Client: A loop methionine of the target, a tautomerase cis-CaaD-like domain-containing protein from Aspergillaceae, rests against this nanobody's framework.

The target sequence is: MSYPVYTTEEIGERNHIAIYIETVPDAAPQAIRGRLYHVVGTILMGMTYAPRDTPDPETIPGHVPGSKKKIATIAKDDLIRFEQECCEVVPPPTAQVTISGKRLDPSKPLYRCGGWIEDVKKMAFEKGIFKDEK

The starting nanobody is: EVQLVESGGGVVQPGRSLRLSCAASGFTIRDYTMSWVRQAPGKGLEWIGDIIYGGSTEYNPSLKSLVTISRDDSTNTLYLQMNSLRAEDTAIYYCAKHDGIFGEDIDLWGKGTLVTVSS

Modelled complex:
Amino acid sequence: MSYPVYTTEEIGERNHIAIYIETVPDAAPQAIRGRLYHVVGTILMGMTYAPRDTPDPETIPGHVPGSKKKIATIAKDDLIRFEQECCEVVPPPTAQVTISGKRLDPSKPLYRCGGWIEDVKKMAFEKGIFKDEK
Amino acid sequence: EVQLVESGGGVVQPGRSLRLSCAASGFTIRDYTMSWVRQAPGKGLEWIGDIIYGGSTEYNPSLKSLVTISRDDSTNTLYLQMNSLRAEDTAIYYCAKHDGIFGEDIDLWGKGTLVTVSS
Repeated sequence: MSYPVYTTEEIGERNHIAIYIETVPDAAPQAIRGRLYHVVGTILMGMTYAPRDTPDPETIPGHVPGSKKKIATIAKDDLIRFEQECCEVVPPPTAQVTISGKRLDPSKPLYRCGGWIEDVKKMAFEKGIFKDEK
Repeated sequence: EVQLVESGGGVVQPGRSLRLSCAASGFTIRDYTMSWVRQAPGKGLEWIGDIIYGGSTEYNPSLKSLVTISRDDSTNTLYLQMNSLRAEDTAIYYCAKHDGIFGEDIDLWGKGTLVTVSS
């Protein structure tokens, strides 16, 4: 009926942020338990929206301990709305730097996975797709 | 010492296939996103694809039907298989290490291997 929605992080020089929706809570931790929504790639070459089925993110090497935070619930029938109306609507980060790290447009802040996640989250709440948990 | 060393480049006829290798030392490639990137003469960098933890791949849509990225964890080696090579595939091919399991920046480049597609 409804599923918990989390943000999760993976370790890196900048922690990688994703949305995780736990659609199979009764599965073993290493079995597929839900779906991960994120962008992957670099700000050198641009990033791509790459959703994937996943085990519990807490069991994946590189997971940042304590970073799995419940932020909402979502109705089962709204899963496709989340994908089609939010994730597929917000453009992934584009190429923004040269190979030496120089900004292509110095007047703009860098837009990375965290920014994309915030934009997707905001849109999902505005559309009533994510329901407040607290 | 942390290094990436590409090999397998050379002159190849149009329509043929070629497999490039990228040997990694000083770190375990399975723990990072790894990329193949190429640069044709006088052109900018072109992303070919990534392989991430767990073996999932993402490809440049314009190359997706022509390339395959794979990894051999036992030899710590990344591969790029290229099929149906064309003159426009002439380029220096680089492997690159991201700065994390889903890292958004490249923190190590190989020196590249030249592929020339010529009849």

Consultant: All structures and effects here are computed predictions, plausible but unmeasured. Numbering is sequential along each chain, without an antibody scheme. Every mutation is in the binder, and each mutant is built on and compared with the current lead, initially the starting design.

Client: What does p.Ser56Ile do in CDR2?

Consultant: It is predicted to be harmless, but brings no gain and is not kept. Serine's hydrogen bond to target Arg52 gives way to packing against the same residue, apparently an even trade.

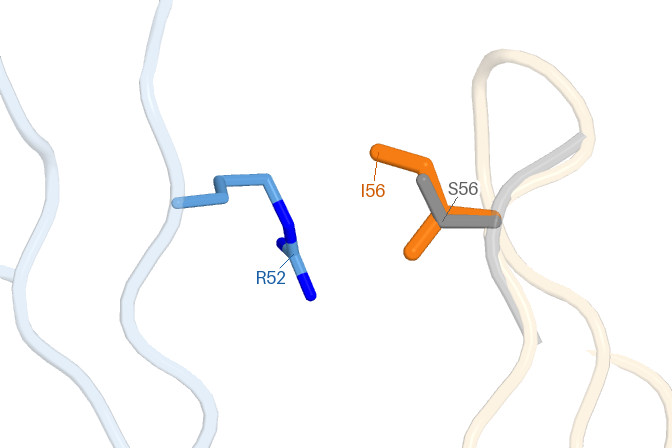
Mutation p.Ser56Ile beside target Arg52, with the old side chain gray, the new one orange and the target blue. The close-ups each come from a single predicted structure, whose polar contacts are dashed; only those that persist from model to model count as bonds in the text.

Client: And p.Phe102Ile with p.Gly103Arg, in CDR3?

Consultant: The pair is expected to reduce affinity sharply. Phe102 lies against target Glu10, His16, His38 and Val40, while Gly103 grazes target Gly41. The mutant has no reliable placement. Losing the ring or crowding the glycine's position could each be responsible.

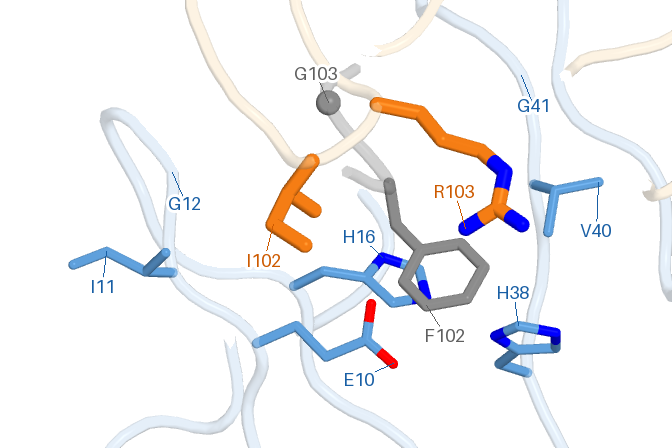
Mutations p.Phe102Ile and p.Gly103Arg near target Glu10, His16, His38, Val40 and Gly41.

Client: What about p.Gly100Ile with p.Ile101Tyr?

Consultant: The predicted effect is strongly negative. In CDR3, Gly100 skims target Ile11 and Gly12, and Ile101 meets target Glu10. With both enlarged, no convincing complex emerges. Space may be limited, but neither mutation can be singled out.

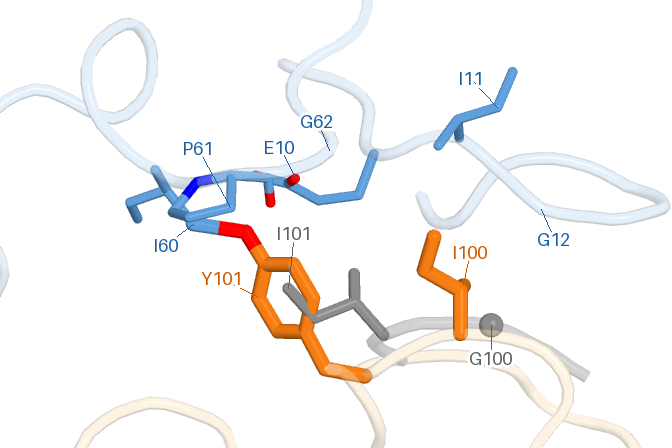
Mutations p.Gly100Ile and p.Ile101Tyr near target Glu10, Ile11, Gly12 and Ile60.

Client: How does p.Asp99Arg fare?

Consultant: It is predicted to bind far worse. Asp99 in CDR3 sits against target Glu13, their backbones hydrogen bonded. Arginine might seem a natural partner for glutamate, yet the binding arrangement becomes uncertain, suggesting that fit matters more than opposite charge.

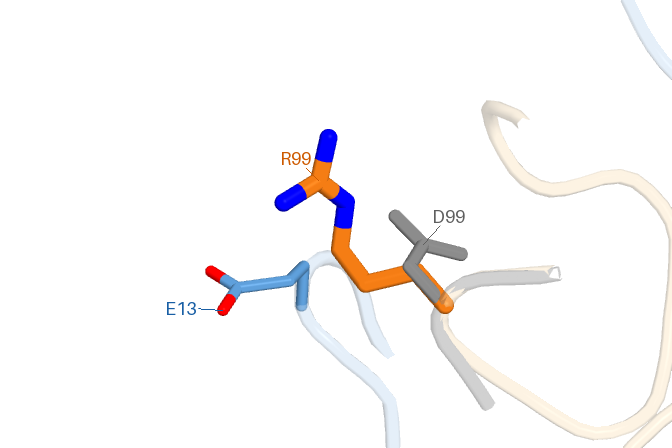
Mutation p.Asp99Arg, overlaid on the earlier design's pose beside target Glu13.

Client: And p.Asp99Ala together with p.Ile106Leu?

Consultant: This is expected to hurt badly. The original CDR3 residues contact target Glu13 and Thr42, respectively, whereas the mutant cannot be positioned with confidence. Aspartate's polar group or isoleucine's branching may support the loop, but their effects are not separated.

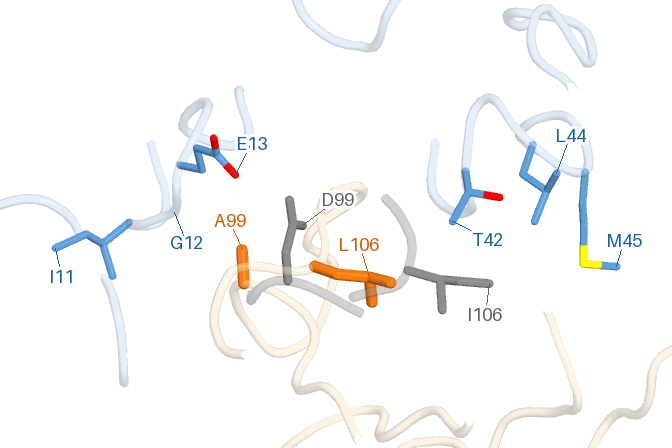
Mutations p.Asp99Ala and p.Ile106Leu near target Glu13 and Thr42.

Client: What happens with p.Phe102Leu alone?

Consultant: It is predicted to be harmful. Leucine retains contact with target His16 and adds a hydrogen bond to it through its backbone, but loses target Glu10, His38 and Val40. A broad aromatic ring probably spans these strand residues better.

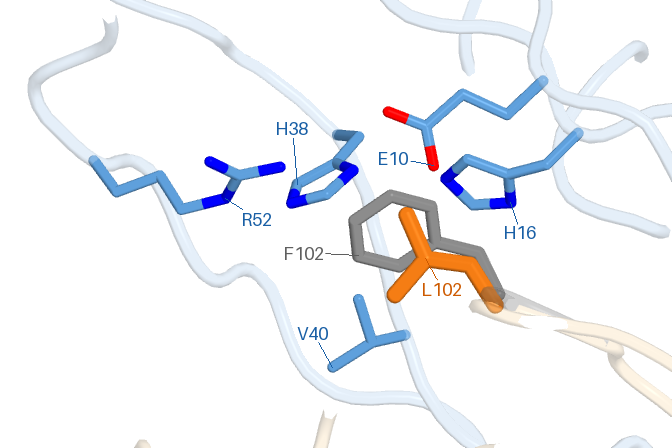
Mutation p.Phe102Leu among target Glu10, His16, His38 and Val40.

Client: What of p.Glu58Val in CDR2?

Consultant: It is expected to enhance affinity, and this mutant becomes the current lead. Packing shifts from target Ala50 to Thr48, although binder Asp99 loses its backbone pairing with target Glu13. A compact, nonpolar side chain may suit this uncharged patch, since burying a carboxylate means stripping away water.

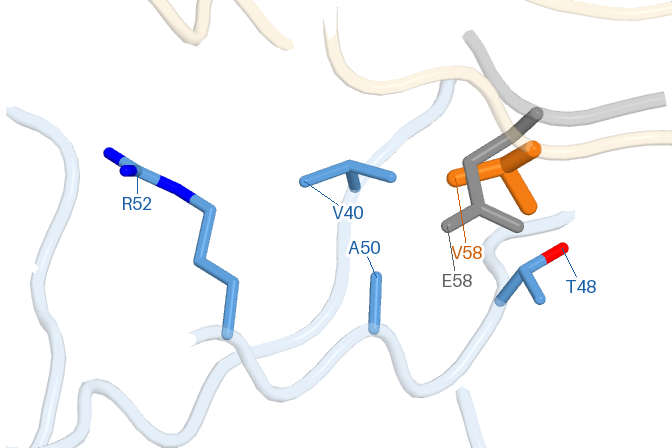
Mutation p.Glu58Val beside target Thr48 and Ala50.

Client: How does p.Ser56Ile behave in this background?

Consultant: Here it is predicted to be helpful, and it joins Val58 in the current lead. Both serine and isoleucine only brush target Arg52, so the contacts do not explain the gain. The mutation's value appears to depend on the nearby binder residue 58.

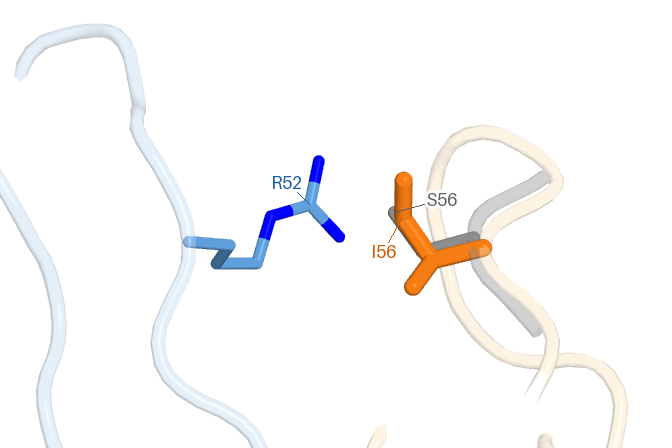
Mutation p.Ser56Ile next to target Arg52.

Client: And p.Gly103Asp in CDR3?

Consultant: The predicted effect is large and negative. Glycine lightly touches target Gly41, while aspartate leaves no dependable bound structure. This position may need glycine's tiny size or backbone freedom, which would also fit the earlier mutant carrying arginine here.

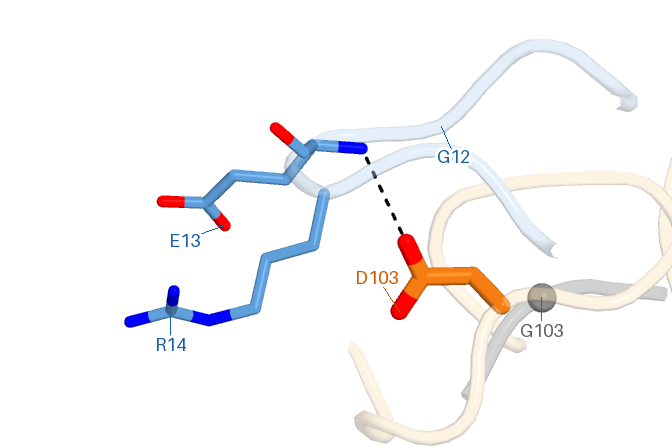
Mutation p.Gly103Asp near target Gly12, Glu13 and Arg14.

Client: What does p.Ile52Phe do in CDR2?

Consultant: It is expected to reduce affinity. Isoleucine grazes target Val40 and Arg52, and the ring grazes only Val40. Binder Glu104 gains hydrogen bonds and a salt bridge, but Val37 loses its packing against target Met45, and Tyr53 and Asp99 lose hydrogen bonds to target Arg52 and Glu13. The extra bulk may shift the binder.

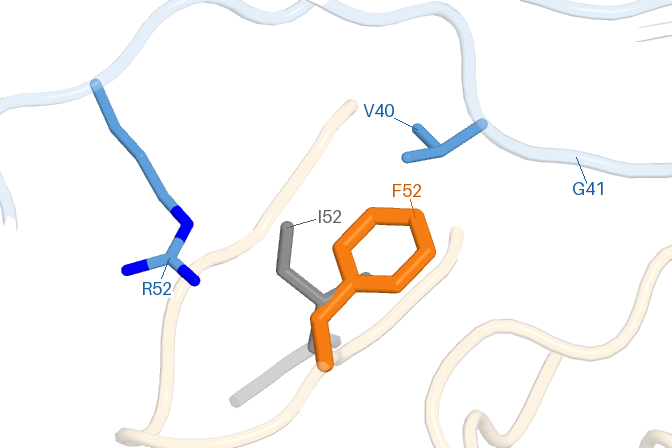
Mutation p.Ile52Phe near target Val40, Gly41 and Arg52.

Client: Suppose p.Ile52Phe comes with p.Ile101Leu?

Consultant: That mutant is predicted to bind worse. The ring now settles against target Val40. However, Ile101 in the current lead contacts target Glu10 and Ile60, whereas leucine scarcely reaches target Pro61. The loss may outweigh the new packing.

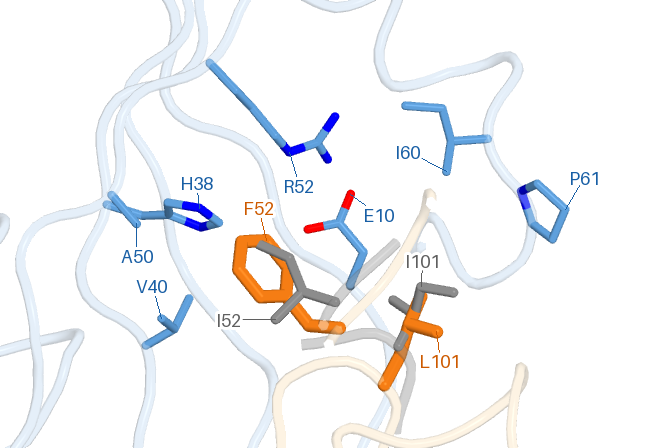
Mutations p.Ile52Phe and p.Ile101Leu among target Glu10, Val40, Ile60 and Pro61.

Client: And p.Ile101Leu by itself?

Consultant: It is expected to hurt. Packing against target Glu10 and Ile60 dwindles to faint contact with Ile60 and Pro61, and binder Tyr53 and Asp99 again lose hydrogen bonds. The two side chains are isomers, so branching close to the backbone probably matters.

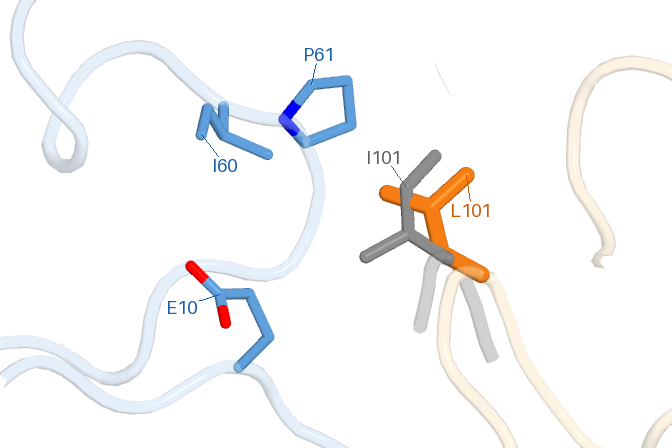
Mutation p.Ile101Leu beside target Glu10, Ile60 and Pro61.

Client: What is the outlook for p.Asp99Gln?

Consultant: It is predicted to be very harmful. Aspartate now lies against target Gly12 and hydrogen bonds to the backbone of Glu13, despite their like charges. Glutamine removes that repulsion, yet yields no trustworthy complex. Together with the arginine and alanine mutants, this suggests a need for a short hydrogen bond acceptor.

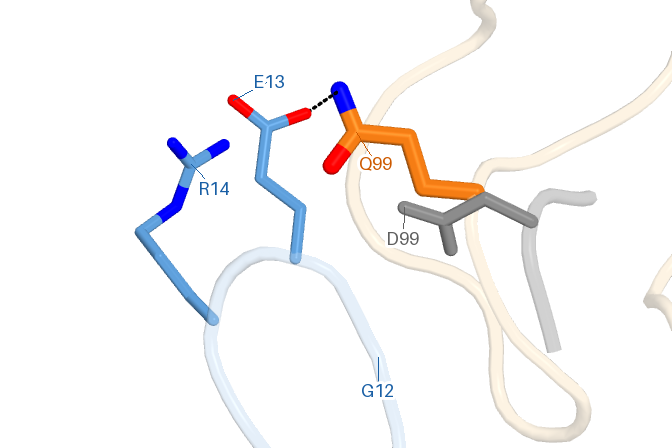
Mutation p.Asp99Gln beside target Gly12, Glu13 and Arg14.

Client: How about p.Ile101Asn?

Consultant: It is expected to reduce affinity greatly. Asparagine hydrogen bonds to the backbone of target Pro61 but gives up packing against Glu10 and Ile60, and binder Phe102 also loses Ile60. A polar bond seems a poor substitute for well-fitted hydrophobic surface.

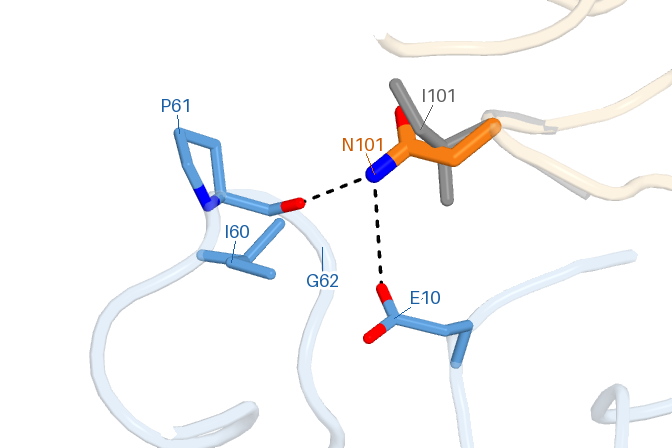
Mutation p.Ile101Asn near target Glu10, Ile60 and Pro61.

Client: And p.Thr33Ala in CDR1 with p.Ile52Phe?

Consultant: The predicted effect is positive, and both enter the current lead. Phe52 presses against target Val40, which isoleucine only brushes. Binder His98 gains contact with target Thr42 and Asp99 regains backbone pairing with target Glu13, though some other contacts go. Neither residue at binder position 33 steadily touches the target. Since p.Ile52Phe alone is predicted to hurt, alanine seems to act indirectly, perhaps by making room for the ring.

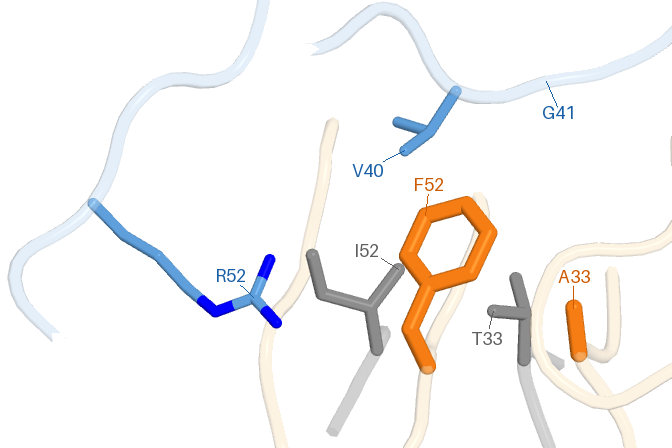
Mutations p.Thr33Ala and p.Ile52Phe with target Val40, Gly41 and Arg52.

Client: Which design comes out best overall?

Consultant: The one combining p.Thr33Ala, p.Ile52Phe, p.Ser56Ile and p.Glu58Val. It is predicted to bind far better than the start, with a confidently modelled interface.

Its sequence is: EVQLVESGGGVVQPGRSLRLSCAASGFTIRDYAMSWVRQAPGKGLEWIGDIFYGGITVYNPSLKSLVTISRDDSTNTLYLQMNSLRAEDTAIYYCAKHDGIFGEDIDLWGKGTLVTVSS

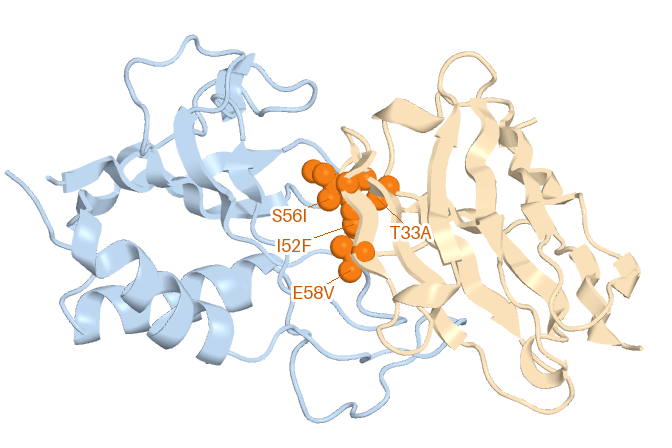
The whole final complex, with the target pale blue, the binder pale orange and the mutated side chains as orange spheres.

Client: So what does this target want from a binder?

Consultant: The predictions favor a closely fitted CDR3: short, polar Asp99 beside target Glu13, branched Ile101 against Glu10, aromatic Phe102 across His16, His38 and Val40, and glycine at 103 and possibly 100. In CDR2 they favor hydrophobic side chains, with Val58 on target Thr48, Ile56 on Arg52 once Val58 is present, and Phe52 on Val40 when accompanied by binder Ala33.

Other modelled contacts go untested by mutation. Binder Glu104 and Asp105 form salt bridges with target Arg112, framework Leu45 and Trp47 cover target Met45, and Trp109 meets target Leu44 and Ile99.

The predictions argue against replacing Asp99 on charge alone, reshaping Ile101, removing the Phe102 ring, enlarging those CDR3 glycines, or introducing Phe52 while Thr33 remains.